An antibody Fv against a Pseudomonas lipoprotein

The surface covered by the antibody, on a lipoprotein from the Pseudomonas syringae group, is a stretch of β-strands bordered by loops. The strands expose a methionine and a tryptophan among polar and acidic side chains, and one loop carries a phenylalanine beside several acidic residues. All structures here are generated by a model, and the effects on binding are predicted from them, not measured.

The target sequence is: MTTQSAPSLPVPFIKGASAKNEVPSNADITLVLPAFTGPTCTQVMLTLISEPEDFNRQINQLVEIMQDKDTVVTVSNLKDGKKIFESSHKAKISGSVDAGNGQWIETPESVTYTFID

The starting Fv is: VH: EVQLQQSGAELVRPGASVKLSCTASGFTFTDYLMHWVKQRPEQGLEWIGRINPKYGITRYAPKFQDKATITADTSSNTAYLQLSSLTSEDTAVYYCTRSKRRQFGYLDYWGQGTTLTVSS VL: DIQMTQTTSSLSASLGDRVTISCRASQDIKKFLNWYQQKPDGTVKLLIYYASSLYSGVPSRFSGSGSGTDYSLTISNLEQEDIATYFCQQSEDPPWTFGGGTKLEIK

Folding the sequences together gives this model.
């Protein structure tokens, strides 16, 4: 009857954000999917996207899941030499998790981060 | 069930404007981006642009920036495509379609298409 | 803009055949490549997203592969209902662009 459910997925976050959810715009960005329990997952597409959403202001990063530890990746805030997120821009991070069959399941969204200089 | 119901066929004169509609049901309208796609037999499929209905933010392909205006009404779950200064090049079938705002950018549900004929 | 090319504009095959439809991007699209089926009546459906992920409800005889600039759609055990035109689309960088389509006919 209740034979299978999707894994309970954690909220991804930006490591090193201030207590006010502020992120330096002049540095690389470290994205984290916390460790979690449930059926084994293989990959996550971590997406940091502007709020309001704008495809021109996003970072997509495919990462192999550690699952029993935090999954951590550091990405550049530059595209073609220009900042993706400038000072005062707002963003959220979410993930799509591949549960091993090419079917992707969404994580919850993060809090809103604000980029600063 | 997800549905995108488009307005009926249009026959218009060159130089006029037209406004096509696409009414969504079966999903939370503000959780998705709404897209418009043009199809002509010899030109294939061309992405016109999209709107984020929650914020009213639009993005257009450069080719359509001066031709198309995309709007949305969240109270009626309806997206609109307005085409101005019509010419014979605007004769086409126009599709509305949706995508997730922050995901793989696939267009998973399509309206039935609206035929626009521009004839003098 | 990223240009998408499907060099084969039409293809004929027999019921039960396996066919492969190719799509090439003008630059690396990092597997952000989707496949659509357009039936003769104009109905459009998503088949494959992110190069190889099967969309919910799509028969498993459809599969996708590729990376970088080169992608393909494979249809196994061809059925009468597979008469359609197949389009690839990149979602790496706006404006989103489509291949020219490959029309599949059953002989």
């Amino acid at each position: 009857m209740t034979t299978q459910s999707a894994p309970s997925l954690p909220v991804p976050f930006i490591k090193g954000a201030s207590a006010k959810n502020e992120v330096p715009s002049n540095a690389d960005i470290t994205l984290v999917l916390p460790a979690f329990t449930g059926p084994t997952c293989t990959q996550v597409m971590l997406t940091l996207i502007s709020e309001p959403e704008d495809f021109n202001r996003q970072i997509n990063q495919l990462v192999e899941i550690m699952q029993d530890k935090d999954t951590v990746v550091t990405v550049s805030n530059l595209k073609d030499g220009k900042k993706i997120f400038e000072s005062s821009h707002k963003a959220k991070i979410s993930g799509s998790v591949d549960a091993g069959n090419g079917q992707w399941i969404e994580t919850p969204e993060s809090v809103t981060y604000t980029f600063i200089d | 069930e997800v549905q995108l119901q488009q307005s009926g066929a249009e026959l218009v004169r060159p130089g006029a404007s037209v406004k096509l509609s696409c009414t969504a049901s079966g999903f939370t309208f503000t959780d998705y981006l709404m897209h418009w796609v043009k199809q002509r037999p010899e030109q294939g499929l061309e992405w016109i642009g999209r709107i984020n209905p929650k914020y009213g933010i639009t993005r257009y392909a450069p080719k359509f920036q001066d031709k198309a205006t995309i709007t949305a009404d969240t109270s009626s779950n309806t997206a609109y495509l307005q085409l101005s200064s019509l010419t014979s090049e605007d004769t086409a079938v126009y599709y509305c379609t949706r995508s997730k705002r922050r995901q793989f950018g696939y267009l998973d549900y399509w309206g039935q298409g609206t035929t626009l004929t521009v004839s003098s | 803009d990223i240009q998408m090319t499907q060099t084969t504009s039409s293809l004929s095959a027999s019921l039960g055949d396996r066919v492969t439809i190719s799509c090439r991007a003008s630059q690396d699209i990092k597997k952000f490549l989707n496949w659509y089926q357009q039936k003769p009546d104009g109905t459009v459906k998503l088949l494959i997203y992110y190069a190889s992920s099967l969309y919910s409800g799509v028969p498993s005889r459809f599969s996708g592969s590729g990376s970088g600039t080169d992608y393909s759609l494979t249809i196994s055990n061809l059925e009468q209902e597979d008469i359609a035109t197949y389009f690839c689309q990149q979602s790496e960088d706006p404006p989103w662009t489509f291949g020219g389509g490959t029309k599949l006919e059953i002989k």

Residues are numbered sequentially along each chain, without an antibody numbering scheme. At the start, heavy-chain CDR-H3 reaches across the target's strands and forms salt bridges with target E53, E106 and E109. Light-chain aromatics cover target M45 and W104, and both chains meet target F55. Each step mutates the current lead and is compared with it; mutations are kept only when they yield a new lead.

The first step combines heavy-chain K100→R/Q103→L with light-chain Y49→A, and predicted affinity is higher. Arginine keeps the salt bridge to target E106 and adds a hydrogen bond to the backbone of target W104. Leucine gives up a hydrogen bond to target S96 but lies against target M45, S96 and W104, while alanine loses the tyrosine's contact with that tryptophan. The whole pose also shifts, so no single mutation can be credited. This design becomes the current lead.

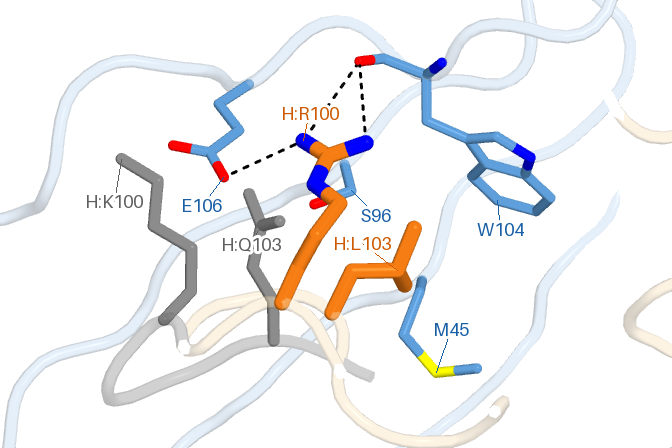
Heavy-chain Q103→L/K100→R beside target M45, S96, W104 and E106, with old side chains gray, new ones orange and target residues blue. Throughout, dashed lines are the polar contacts of just the one model drawn; the discussion ignores those that don't recur across predictions.

Light-chain S53→K comes out far behind in the prediction. Serine hydrogen-bonds to target D98 and W104; lysine forms a salt bridge with D98 and a hydrogen bond to target Q43, but loses the bond to W104. Heavy-chain contacts with target F55 and N56 also disappear, suggesting that the longer side chain disturbs the fit despite its complementary charge.

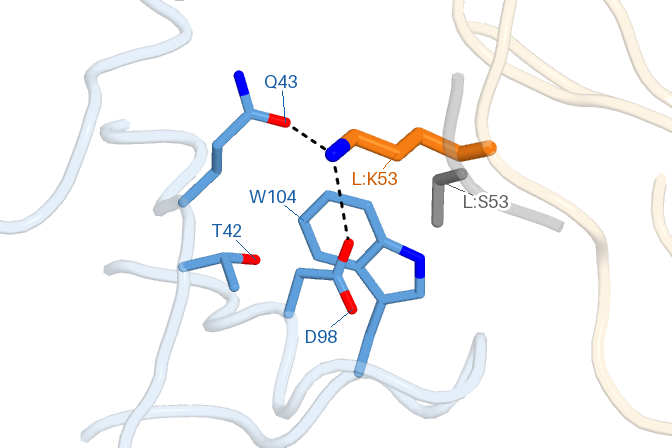
Light-chain S53→K with target Q43, D98 and W104.

With heavy-chain F104→S, predicted affinity is much higher. The phenylalanine rests on target F55 and Q58, whereas serine makes no lasting contact. Heavy-chain I57 and R59 now reach target F55, while heavy-chain R50 loses its backbone hydrogen bond there. Removing the ring plausibly lets the target loop settle against CDR-H2. The serine is carried forward.

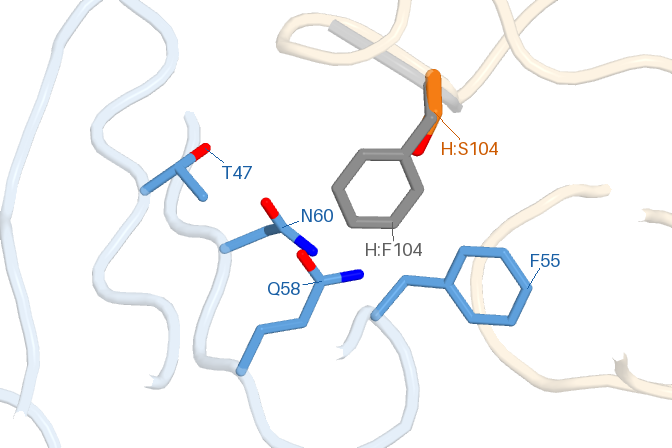
Heavy-chain F104→S with target F55, Q58 and N60.

For heavy-chain R50→W, the predicted effect is strongly negative. Both side chains lie against target F55, but with tryptophan, heavy-chain N52, Y55 and I57 lose their respective contacts with target F55, E53 and D54. The rigid indole may fit this acidic loop less well than a flexible, positive arginine.

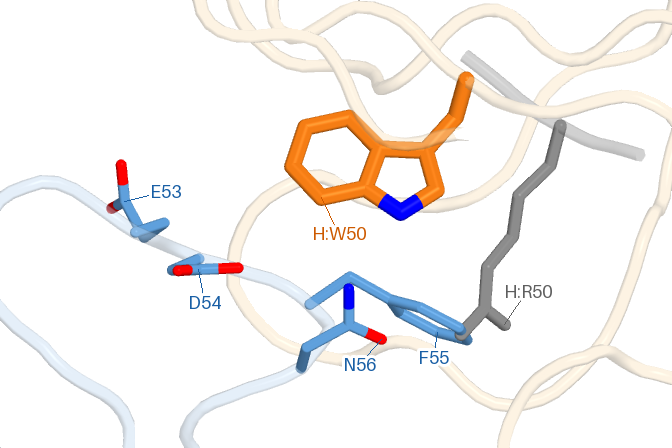
Heavy-chain R50→W with target E53, D54, F55 and N56.

Heavy-chain S99→N lowers predicted affinity. Neither residue holds a contact with the target, yet heavy-chain R100 and light-chain S53 both lose hydrogen bonds to target W104. The effect is presumably indirect, perhaps through the shape of CDR-H3.

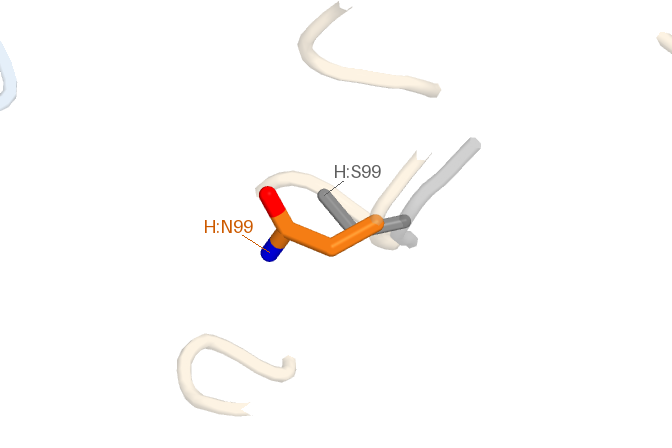
Heavy-chain S99→N, with no target residue near enough to draw.

The next step, heavy-chain D31→K/T58→Y/S99→N/G105→L, comes out ahead in the prediction. The lysine and asparagine stay off the target, and tyrosine keeps the backbone hydrogen bond that threonine made to target N56. Leucine adds nonpolar contact with target M45 and N60 where glycine offered none. Nearby, heavy-chain R102 gains a backbone hydrogen bond to target T47 and a salt bridge with target E53. The leucine is a plausible contributor, though it is not tested alone. All four mutations enter the current lead, including the asparagine that was unfavorable by itself.

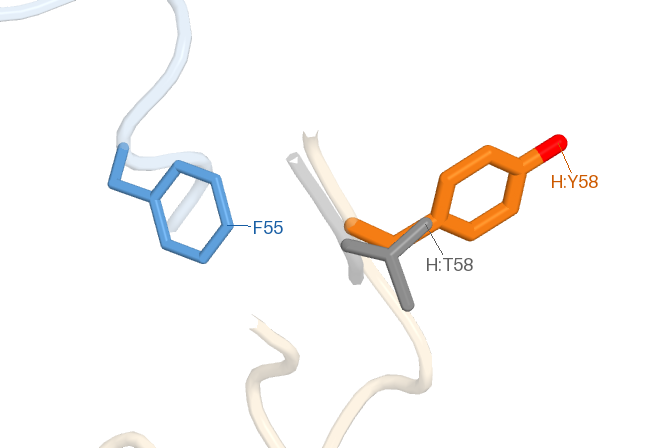
Heavy-chain T58→Y near target F55.

Predicted affinity is much lower after heavy-chain I57→V/Y58→T/R102→Y/L105→G. Valine and threonine preserve their predecessors' contacts. Tyrosine replaces the arginine's salt bridges to target E53 and E109 with neutral hydrogen bonds, and glycine leaves target M45 and N60 without the leucine. Lost charge pairing and lost packing could both contribute.

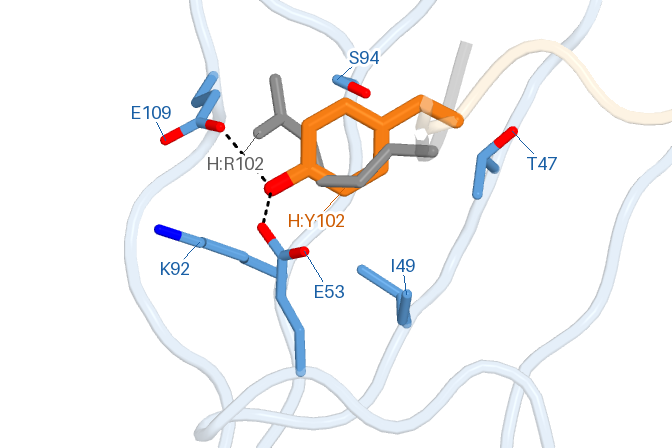
Heavy-chain R102→Y with target T47, I49, E53 and E109.

Heavy-chain R50→V/R59→I/L103→Q, together with light-chain L54→Y, falls behind in the prediction. Valine still touches target F55, but isoleucine loses the arginine's contact with that ring and its hydrogen bond to target N56. Glutamine stays against target E106 while leaving target G95, and the tyrosine only grazes the target. Heavy-chain N52 and I57 also lose target F55, so rearrangement around this ring may be part of the cost.

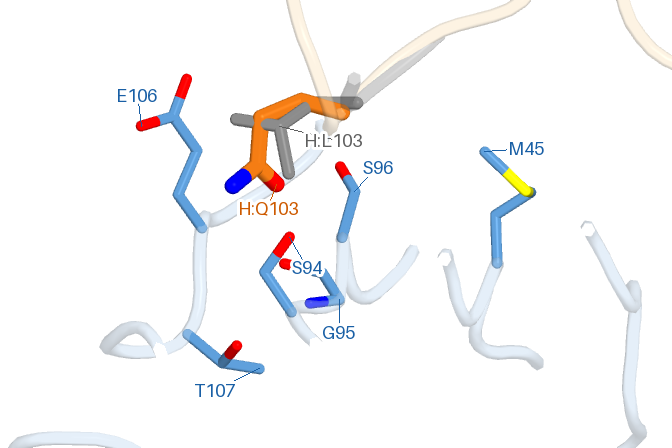
Heavy-chain L103→Q with target G95, S96 and E106.

Light-chain Y50→R/L54→P/D93→H has a large negative predicted effect. Arginine keeps the tyrosine's contacts with target L62 and W104 and hydrogen-bonds to target S96, but no longer covers target M45. Histidine touches target K79 without the aspartate's salt bridge, and proline remains peripheral. A charge on a nonpolar patch and a missing ion pair are both likely liabilities.

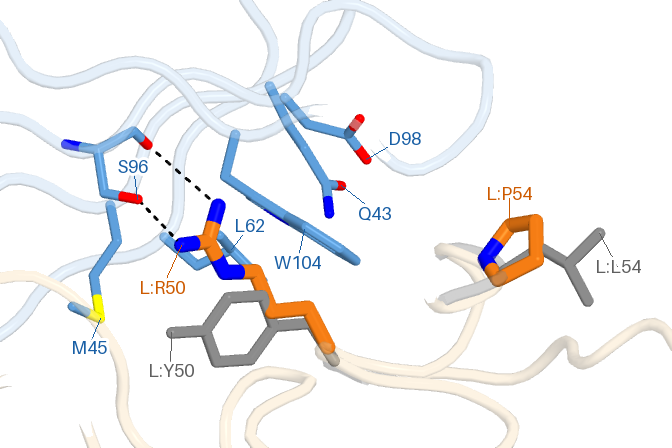
Light-chain Y50→R/L54→P with target M45, L62, S96 and W104.

Reversing a charge with heavy-chain R102→E gives lower predicted affinity. The backbone hydrogen bond to target T47 survives, but the carboxylate now sits near target E53 and E109, the arginine's former partners. A new salt bridge with target K92 apparently does not offset this repulsion and the lost packing on target I49.

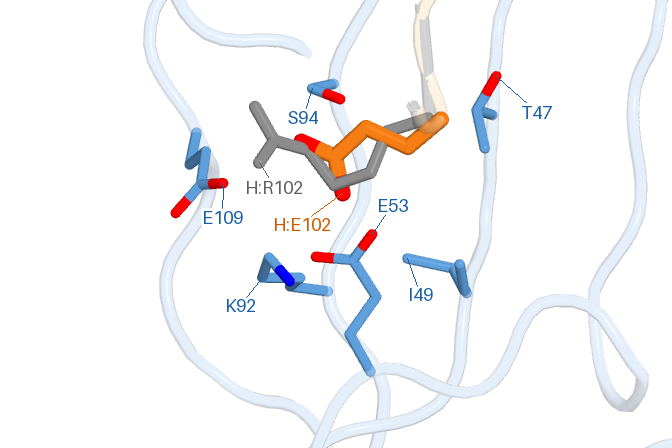
Heavy-chain R102→E with target I49, E53, K92 and E109.

Heavy-chain N52→I with light-chain F32→I/D93→M comes out far behind in the prediction. The heavy-chain isoleucine touches target E53 instead of F55. Where the phenylalanine spans target M45, N60, Q61 and L62, the light-chain isoleucine reaches only M45, suggesting that a broad ring suits this surface. Methionine cannot pair electrostatically with target K79. These losses cannot be weighed separately.

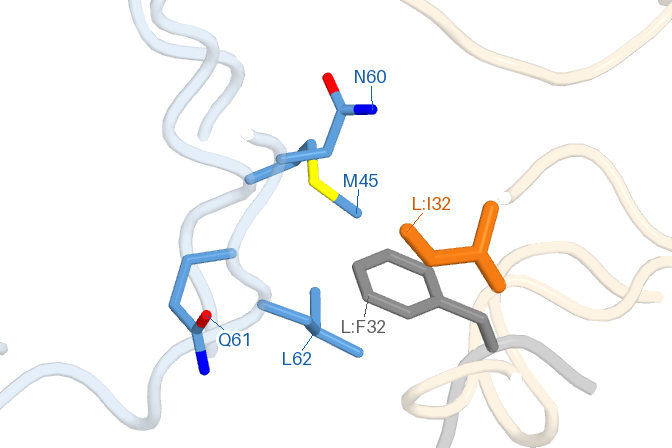
Light-chain F32→I with target M45, N60, Q61 and L62.

Light-chain L54→R leaves predicted affinity essentially unchanged. Either residue merely brushes target G102, which probably explains why the added charge matters so little. The current lead keeps its leucine.

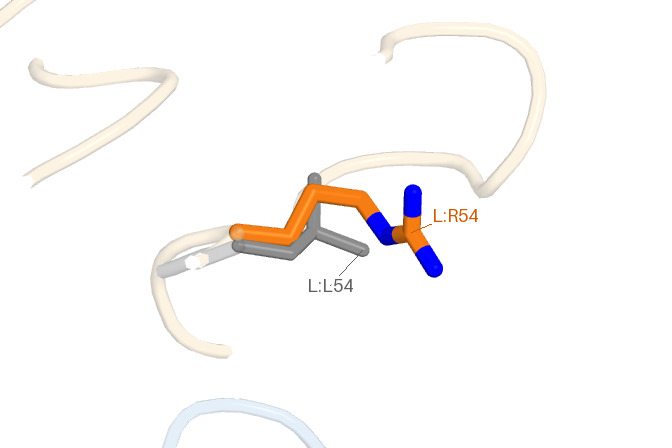
Light-chain L54→R, with no target residue within drawing range.

On its own, heavy-chain L103→P makes predicted affinity much lower. Leucine rests on target G95 and E106, whereas proline lies on target M45, G95 and S96. The adjacent heavy-chain R102 loses its backbone hydrogen bond to target T47, suggesting that proline's constrained backbone distorts the loop tip.

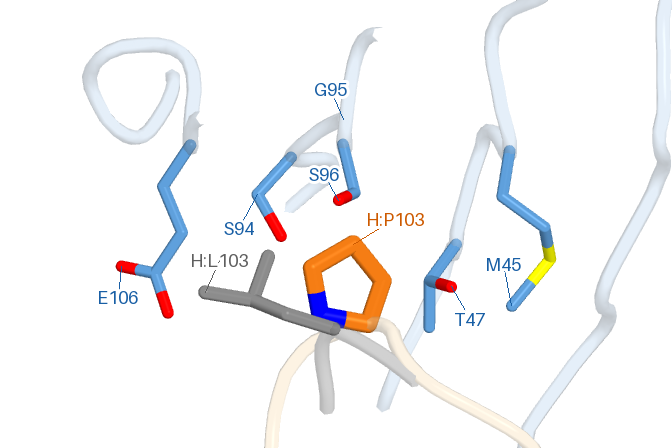
Heavy-chain L103→P with target M45, T47, G95, S96 and E106.

The predicted effect of heavy-chain I51→V/N52→W/L105→N is strongly negative. Valine loses only a marginal contact. Tryptophan reaches target E53 as well as F55, but heavy-chain Y55 and R59 lose their contacts with those residues, possibly through crowding. Asparagine at heavy-chain 105 retains target M45 but not N60, and its polar amide is probably a poorer partner for methionine.

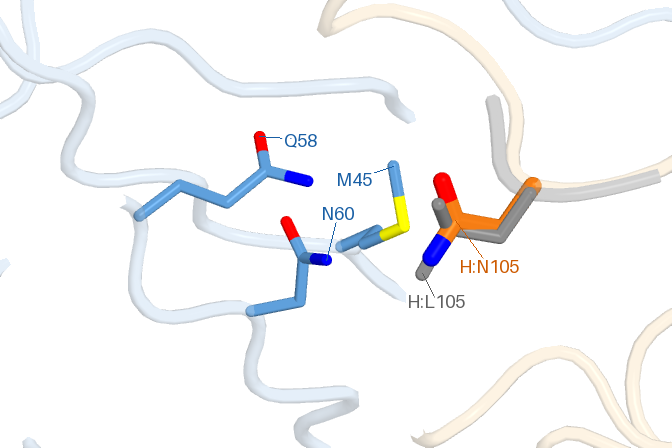
Heavy-chain L105→N with target M45, Q58 and N60.

Heavy-chain L33→F with light-chain Y50→L/S53→N/Y55→H comes out behind in the prediction. The phenylalanine and the new leucine keep the same target partners, and histidine loses a faint contact. Asparagine retains the hydrogen bond to target Q43 but not that to D98, and touches target W104. Heavy-chain R102 also loses its bond to target T47. These contacts do not single out a cause.

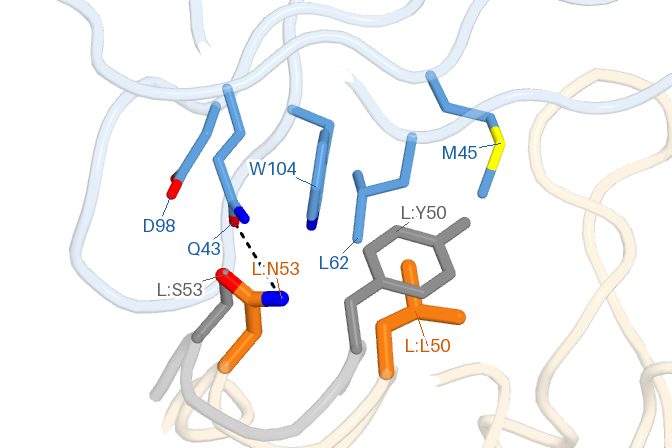
Light-chain Y50→L/S53→N with target Q43, M45, L62, D98 and W104.

Predicted affinity is lower with heavy-chain L33→H/I57→A/R102→K. Lysine reproduces the arginine's contacts, including the salt bridges to target E53 and E109. Histidine and alanine, however, both lose target F55, and alanine also loses target D54. Weaker nonpolar cover of the ring is the likelier explanation, although lysine is not tested separately.

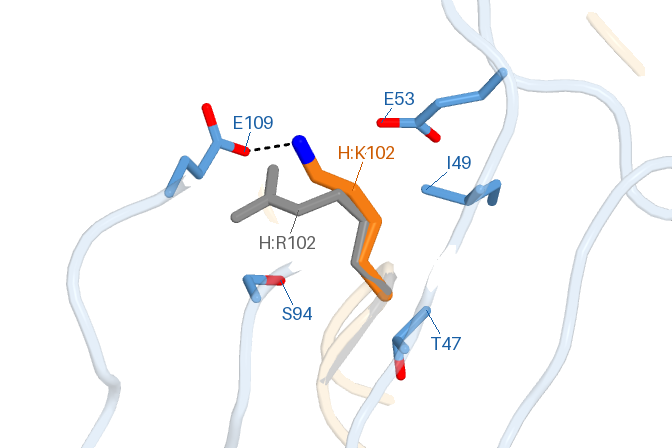
Heavy-chain R102→K with target T47, I49, E53 and E109.

The best design overall is therefore the lead from the sixth step, with much higher predicted affinity than the start and a confidently modelled interface. It carries heavy-chain D31→K/T58→Y/S99→N/K100→R/Q103→L/F104→S/G105→L and light-chain Y49→A.

Its sequence is: VH: EVQLQQSGAELVRPGASVKLSCTASGFTFTKYLMHWVKQRPEQGLEWIGRINPKYGIYRYAPKFQDKATITADTSSNTAYLQLSSLTSEDTAVYYCTRNRRRLSLYLDYWGQGTTLTVSS VL: DIQMTQTTSSLSASLGDRVTISCRASQDIKKFLNWYQQKPDGTVKLLIAYASSLYSGVPSRFSGSGSGTDYSLTISNLEQEDIATYFCQQSEDPPWTFGGGTKLEIK

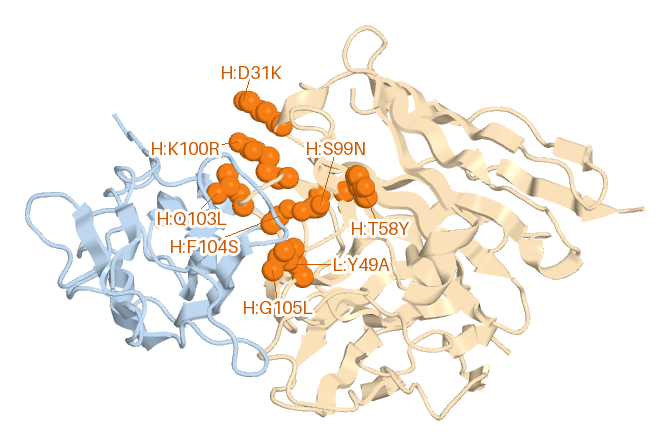
The final complex, with the target pale blue, the binder pale orange and side chains that differ from the start as orange spheres.

The predictions favor a binder that encloses target F55 without crowding it, using heavy-chain L33, R50, N52, I57 and R59, with a small residue at heavy-chain 104. They favor positive side chains at heavy-chain 100 to 102, facing target E53, E106 and E109, and leucines at heavy-chain 103 and 105 against the strands. Light-chain aromatics at 32 and 50 cover the patch around target M45, L62 and W104, a small polar residue at light-chain 53 meets target Q43 and D98, and an acid at light-chain 93 pairs with target K79. Several of these preferences rest on combined mutations and remain tentative. The clearest choices to avoid, each disfavored on its own in the predictions, are tryptophan at heavy-chain 50, glutamate at heavy-chain 102, proline at heavy-chain 103, phenylalanine at heavy-chain 104 and lysine at light-chain 53.